Designing a minibinder against a chagasin domain protein

The target was a proteinase inhibitor I42 chagasin domain-containing protein from Actinomycetes, possibly a single domain of it.

Target sequence: MKTATRLTASLALGMALAATTAAVPGDATAAPHPHQIRAARSVTLTNADDGRTVTVARGDTVTVKLTGIRDQGVRWAWSEPAATAPGVLRRSRGGTSPDGGASAVFRAVGRGTSDVTAYRRCVAAPGHVCPRIVIRWRAAVVVK

Starting minibinder, 72 residues: MKVKIYKEDGDYYLERIDDNGKLRGIIRVTKDGTAYITKDYGLTEEEIKELFEKYKKYIPNSPPNVTFKVED

The predicted pose of the binder on its target:
């Protein structure tokens, strides 16, 4: 028959899935998994994820939950997490709590990379003088 | 005066910034316990070491002891 050589579905099931990682050039089926419907995912980032890079797909959510810190006899409060590239990550929810925590939910809306940043500062207690220190939290989010 | 602390490329940076927003000193602390000092911003090496000793407790997971090296 004609040039429809890309219809080689007779491969062994398990081996065919492994073989699809070896792309067939010019195949009308461009992606190894064109029919898989990827459910939207949610990735949660916390205090420990400072400096982390994560990769998500458009339509995924990224949740940032930062816990207030009591350290060295000082209470620390986070700013509300913010995206540096709103065309890539769009914040749908966000806020801070009296305990010094902060959270935000972002939707991946465009391809590219956006950082998410937040800053913690000392919270003055009565009779306590806060040092003028700011500590940054940052994660990079790559949206495919 | 303000101190800014942040993680970049796996290292922690401590910056001293004056009230006009001008950088007066910077220290880069590596995970292997080296604190690199840059003297180009107005503070002496000894002033920068004193800054580190005063504020190192605010660096997450800071090594208790560091070797200082001066960067170009």
């Amino acid at each position: 028959m004609k040039t429809a050589t890309r219809l080689t579905a007779s491969l062994a099931l398990g081996m065919a899935l492994a073989a699809t990682t070896a792309a067939v050039p010019g195949d009308a089926t461009a992606a190894p998994h064109p029919h898989q419907i990827r459910a939207a995912r949610s990735v949660t980032l916390t205090n420990a994820d400072d400096g982390r890079t994560v990769t998500v797909a458009r339509g995924d959510t990224v949740t940032v939950k930062l816990t207030g810190i009591r350290d060295q006899g000082v209470r620390w409060a986070w700013s509300e997490p913010a995206a540096t590239a709103p065309g890539v990550l769009r914040r749908s929810r966000g806020g801070t709590s009296p305990d010094g925590g902060a959270s935000a939910v972002f939707r991946a809306v465009g391809r590219g990379t956006s950082d998410v940043t937040a800053y913690r500062r000392c919270v003055a207690a009565p009779g306590h003088v806060c040092p003028r220190i700011v500590i940054r939290w940052r994660a990079a989010v790559v949206v495919k | 005066m303000k101190v800014k602390i942040y993680k970049e490329d796996g290292d922690y940076y401590l910056e001293r910034i004056d009230d006009n927003g001008k950088l007066r000193g910077i220290i880069r602390v590596t995970k292997d316990g080296t604190a690199y000092i840059t003297k180009d911003y107005g503070l002496t090496e000894e002033e920068i070491k004193e800054l580190f000793e005063k504020y190192k407790k605010y660096i997450p997971n800071s090594p208790p002891n560091v070797t200082f090296k001066v960067e170009d």

The site centered on the target stretch from Arg132 to Arg138, which paired with the binder's first strand through backbone hydrogen bonds. The binder's first helix lay against target Gln72, Trp76 and Ile133. All structures and binding outcomes here were predicted, not measured. Each mutant was made from the best design so far and compared with it, and only improvements were carried forward.

The first mutant was Lys7Gly + Lys57Thr. Binder Lys7 had rested against target Asp50, with a backbone hydrogen bond to Arg136, and helix residue Lys57 against target Gln72. The mutant was predicted to bind far more loosely. Gly7 kept the hydrogen bond but lost Asp50, and Thr57 only grazed Gln72. Lost packing or a more flexible strand could have been responsible.

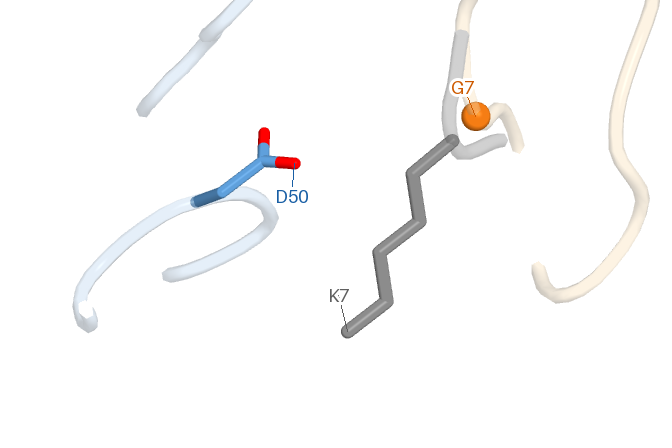
Lys7Gly beside target Asp50, with the old side chain in gray, the new in orange and target residues in blue. Here and below, any dashes link polar atoms that lie close in one sampled model; the text follows the consensus of the predictions, so the two can differ.

Glu8Gln altered a first-strand residue that formed salt bridges with target Arg136 and Arg138. The modelled interaction suffered. Glutamine, similar in size but uncharged, hardly engaged either arginine, suggesting that the negative charge mattered.

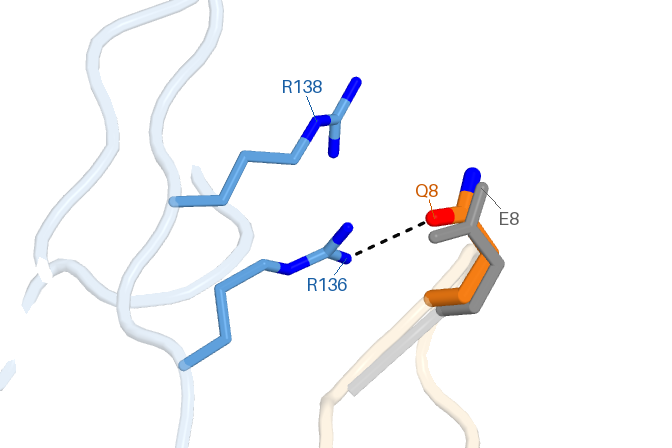
Glu8Gln with target Arg136 and Arg138.

Lys7Gly + Glu8Asp changed the binder's partner for target Asp50 together with its partner for the two arginines. The computed effect on binding was severely detrimental. No reliable binding arrangement emerged. Aspartate keeps the charge with a shorter reach, but its effect could not be separated from that of glycine.

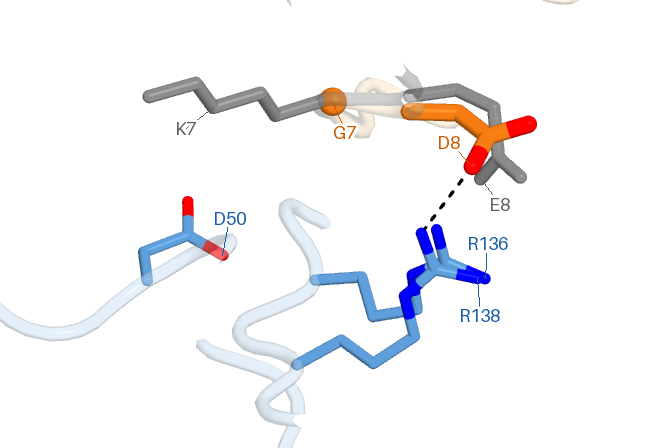
Lys7Gly + Glu8Asp with target Asp50, Arg136 and Arg138.

In Met1Tyr + Tyr55Trp, the original terminal methionine had made a backbone hydrogen bond to target Arg132, and the helix tyrosine had leaned on target Ile133. The predicted outcome was a steep decline. The binder could not be placed with confidence, so contacts offered no explanation, although either larger side chain might have caused crowding.

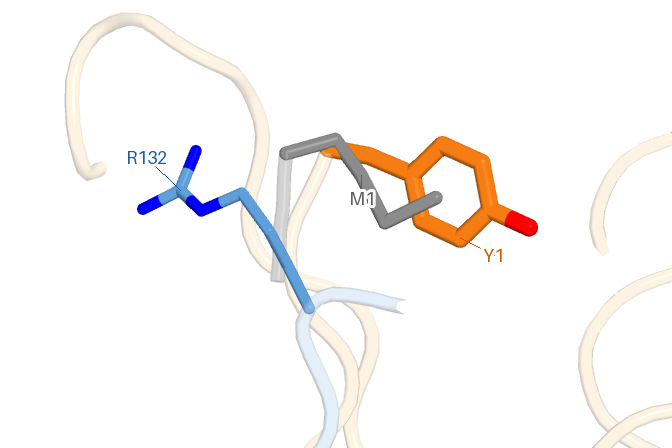
Met1Tyr near target Arg132, with the mutant laid onto the earlier design's pose.

Lys4Trp replaced a first-strand lysine that lay against target Val134. This mutant was expected to bind less avidly than the best design so far. Trp4 kept Val134 and reached target Tyr119, but binder Lys2 lost its contact with target Arg132. The bulky ring may have gained one contact by unsettling the fit nearby.

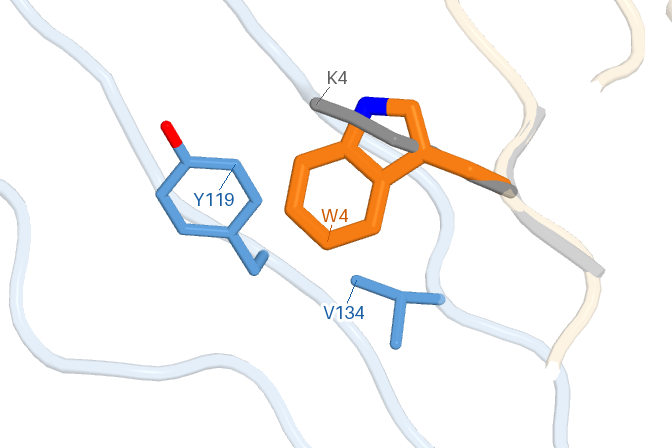
Lys4Trp with target Tyr119 and Val134.

Ile5Gln + Tyr6Phe altered the middle of the paired strand. Binder Ile5 had packed against target Ile133 and Ile135 and shared backbone hydrogen bonds with Val134 and Arg136, while binder Tyr6 lay on Arg136. Together, the mutations greatly impaired predicted binding. The complex became uncertain. Placing a polar amide against two isoleucines was a plausible cause, though the lost tyrosine hydroxyl may have contributed.

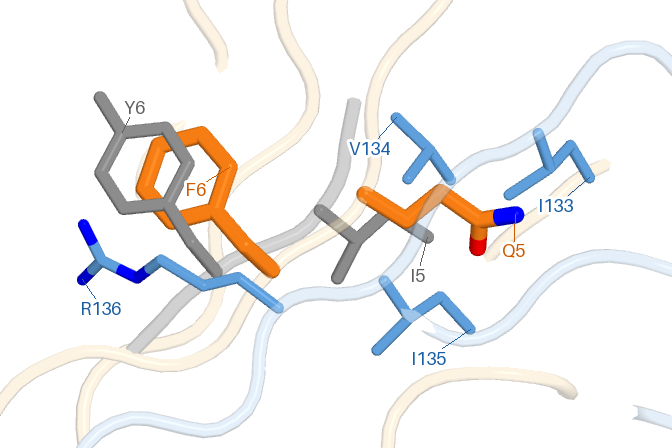
Ile5Gln + Tyr6Phe laid onto the earlier pose, with target Ile133, Val134, Ile135 and Arg136.

Lys7Leu + Tyr55Lys replaced the side chains touching target Asp50 and Ile133, respectively. The mutant was computed to bind much more loosely. It had no well-defined position on the target. A charged lysine probably suited nonpolar Ile133 less than an aromatic ring did, but neither mutation was tested alone.

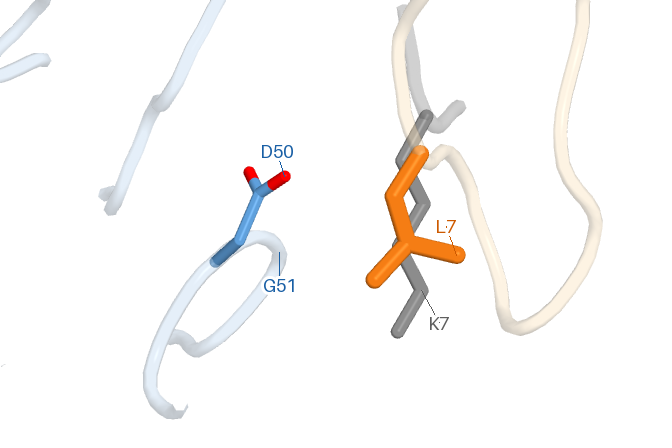
Lys7Leu with target Asp50 and Gly51.

Val3Trp enlarged a first-strand residue whose backbone paired with target Arg132 and Val134. The mutation sharply impaired predicted binding. No trustworthy structure of the complex was obtained, so the cause was uncertain, but the large indole ring may not have fitted where the two strands met.

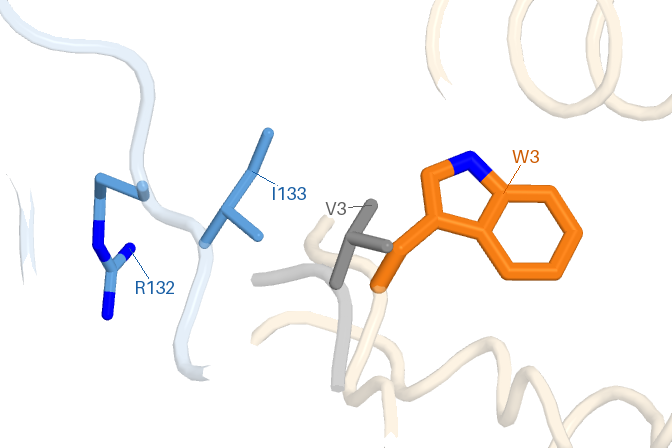
Val3Trp laid onto the earlier design's pose, with target Arg132 and Ile133.

Lys7Asp reversed the charge of the binder residue next to target Asp50. The predicted interaction suffered badly. There was no dependable complex to inspect, but repulsion between the two aspartates was a reasonable inference, as was aspartate's low preference for strands.

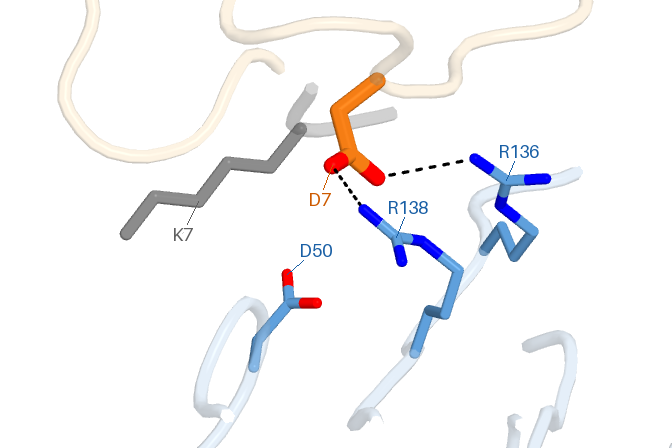
Lys7Asp with target Asp50, Arg136 and Arg138.

Glu8Val put a branched, nonpolar side chain where glutamate had bridged target Arg136 and Arg138. Its modelled effect was strongly detrimental. The binder's placement became unclear. Valine can offer arginine neither a charge nor a side-chain hydrogen bond, which probably accounted for part of the loss.

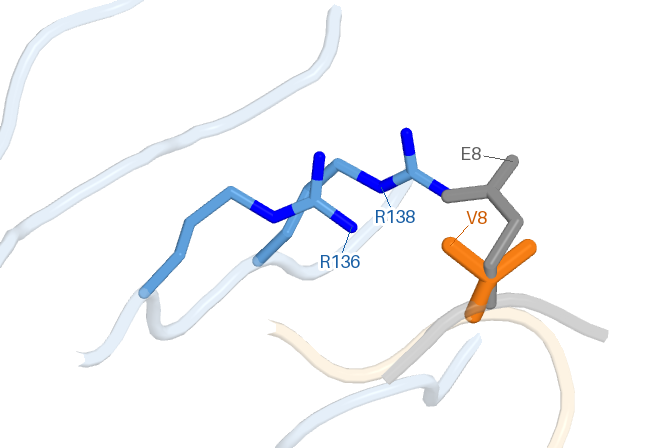
Glu8Val laid onto the earlier design's pose, with target Arg136 and Arg138.

Tyr58Trp enlarged a helix residue that sat against target Trp76 and Ile133. The predicted outcome was an improvement, and the mutation was carried forward. Trp58 kept both contacts and added target Asp71, Gln72, Val74 and Pro131, while binder Lys57 gained a backbone hydrogen bond to Gln72. The broader indole ring apparently covered a surface that tyrosine had only partly filled.

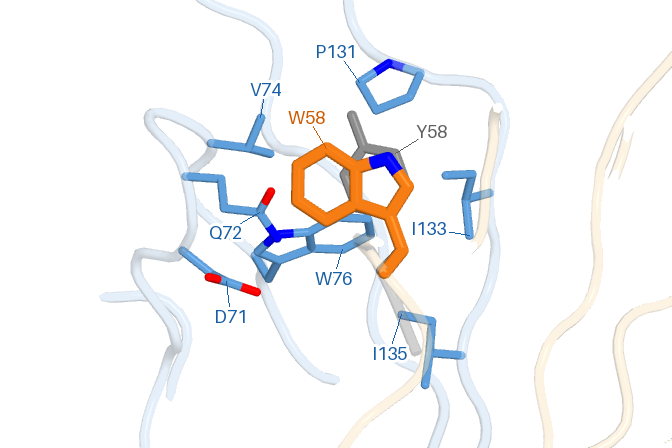
Tyr58Trp among target Asp71, Gln72, Val74, Trp76, Pro131, Ile133 and Ile135.

Glu8Arg, made on the Trp58 design, reversed the charge that paired with target Arg136 and Arg138. The mutant was expected to bind less avidly. Arg8 made no lasting contact with the target, consistent with like charges keeping apart.

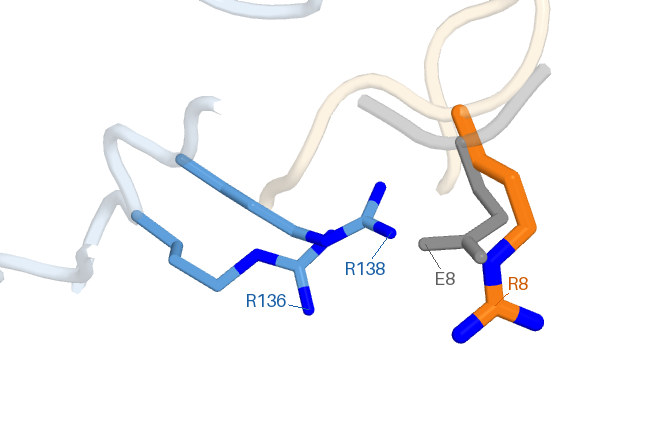
Glu8Arg with target Arg136 and Arg138.

Glu8Gln was then tried with Trp58 present, again replacing the acid that bridged the two target arginines. In this binder it impaired predicted binding. Gln8 did form a hydrogen bond to Arg136, but a neutral contact seemed an inadequate substitute for the salt bridges.

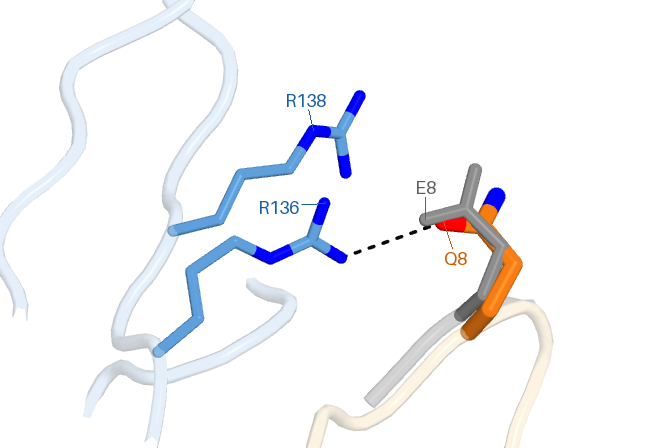
Glu8Gln beside target Arg136 and Arg138.

Asp19Glu lengthened a binder loop residue that made a salt bridge with target Arg132. The mutant was predicted to bind about as tightly as the best design so far, and was not kept. Glu19 had no persistent target contact, which suggested that this bridge contributed less than those of Glu8.

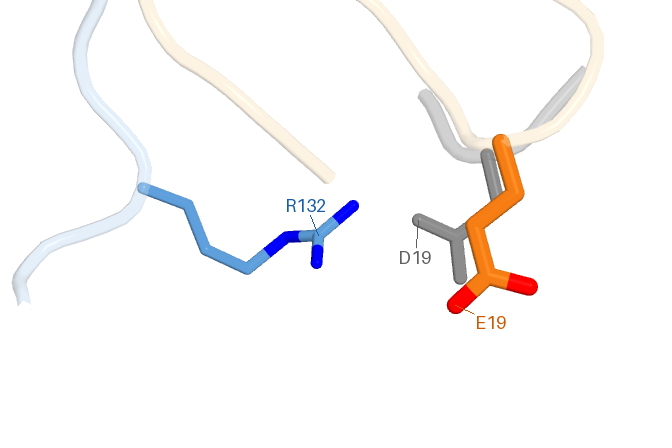
Asp19Glu with target Arg132.

In Val3Ile + Lys7Ile, the valine had paired through its backbone with target Arg132 and Val134, and the lysine had contacted target Asp50 and Arg136. The modelled interaction was essentially unaffected, and the pair was not retained. Both positions kept their contacts, and Ile3 gained packing against target Ile133 while binder Ile5 lost it, perhaps an even trade. Position 7 apparently did not require a positive charge in this setting.

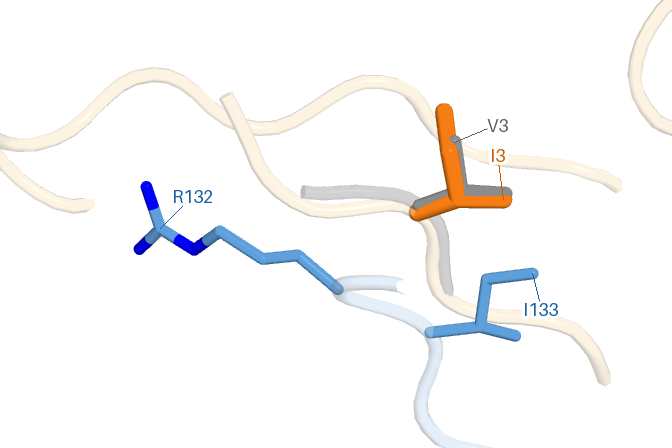
Val3Ile with target Arg132 and Ile133.

Lys2Leu changed a residue at the start of the first strand that rested on target Arg132. The computed effect was favorable, and Leu2 joined Trp58 in the best design so far. Leucine packed against target Ile133 and Val134. It probably matched these nonpolar residues better, while also removing a positive charge from beside an arginine.

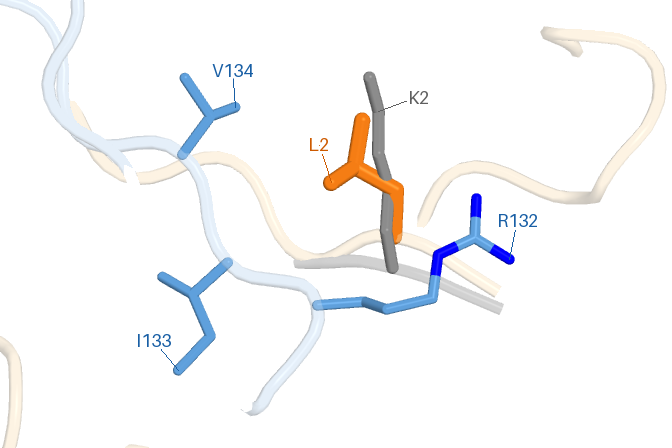
Lys2Leu with target Arg132, Ile133 and Val134.

Lys4Leu + Arg16Tyr replaced the lysine on target Val134 and a second-strand arginine that had no stable target contact. The predicted outcome was an improvement, and both mutations were kept. Leu4 touched target Tyr119 as well as Val134, whereas Tyr16 found no regular partner on the target. Tryptophan at position 4 had reached the same residues yet weakened predicted binding, so leucine's smaller size may have fitted better, though an indirect contribution from Tyr16 could not be excluded.

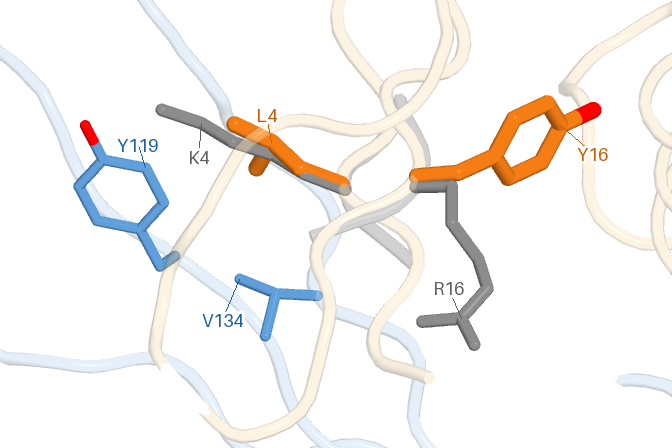
Lys4Leu + Arg16Tyr with target Tyr119 and Val134, the old binder laid onto the new pose.

Tyr13Pro altered another second-strand residue with no consistent target contact. The mutant was expected to bind far less avidly. Pro13 did not engage the target either, but the binder shifted. Its Tyr55 gained target Pro131, while its Val3 and Ile5 lost their backbone hydrogen bonds to target Val134 and Arg136, respectively, and Ile5 came away from target Ile135. Proline lacks a backbone amide hydrogen and probably distorted the sheet supporting the binding strand.

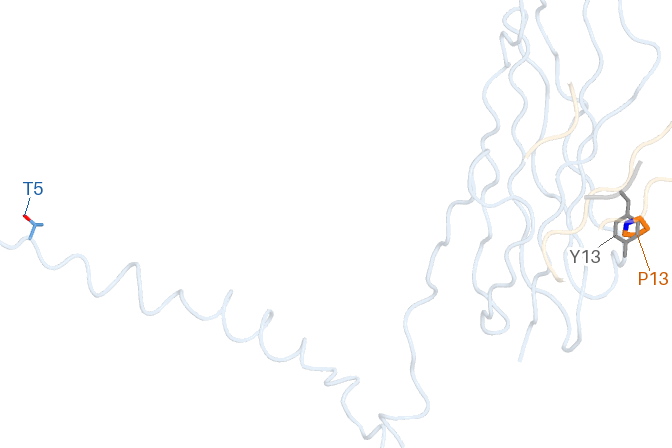
Tyr13Pro with target Thr5.

The best design overall carried Lys2Leu + Lys4Leu + Arg16Tyr + Tyr58Trp. It was predicted to bind far better than the starting design, with a confidently modelled interface.

Final sequence: MLVLIYKEDGDYYLEYIDDNGKLRGIIRVTKDGTAYITKDYGLTEEEIKELFEKYKKWIPNSPPNVTFKVED

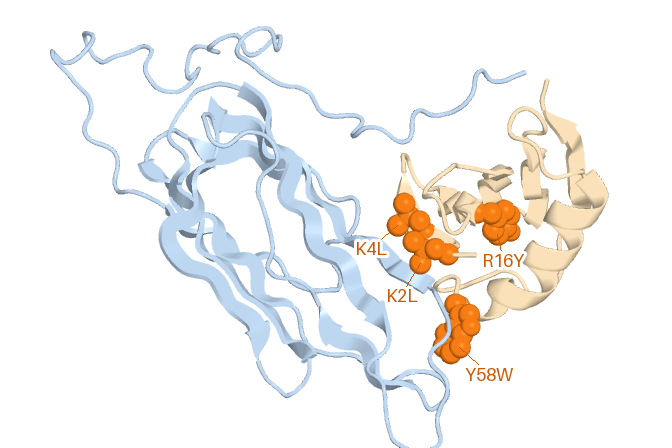
The whole final complex, with the target pale blue, the binder pale orange and the side chains that differ from the start as orange spheres.

The predictions favored a binder whose first strand paired with target Arg132, Val134 and Arg136 through the backbone of positions 3 and 5. Along that strand they favored medium-sized nonpolar side chains: leucine at position 2 against target Ile133 and Val134, leucine at 4 (tested only with Tyr16) against Tyr119 and Val134, and the original isoleucine at 5 against Ile133 and Ile135. They also favored glutamate at position 8, facing target Arg136 and Arg138, and tryptophan at 58, spanning the patch around target Val74, Trp76 and Pro131.

Isoleucines at binder positions 3 and 7 together, or glutamate at 19, were tolerated without predicted gain. The predictions argued against tryptophan at 3 or 4, aspartate at 7, a neutral or positive residue at 8, and proline in the supporting strand. Glycine at 7, a polar residue at 5 and replacements for Tyr55 also looked unfavorable, though they were tested only in combination with other mutations.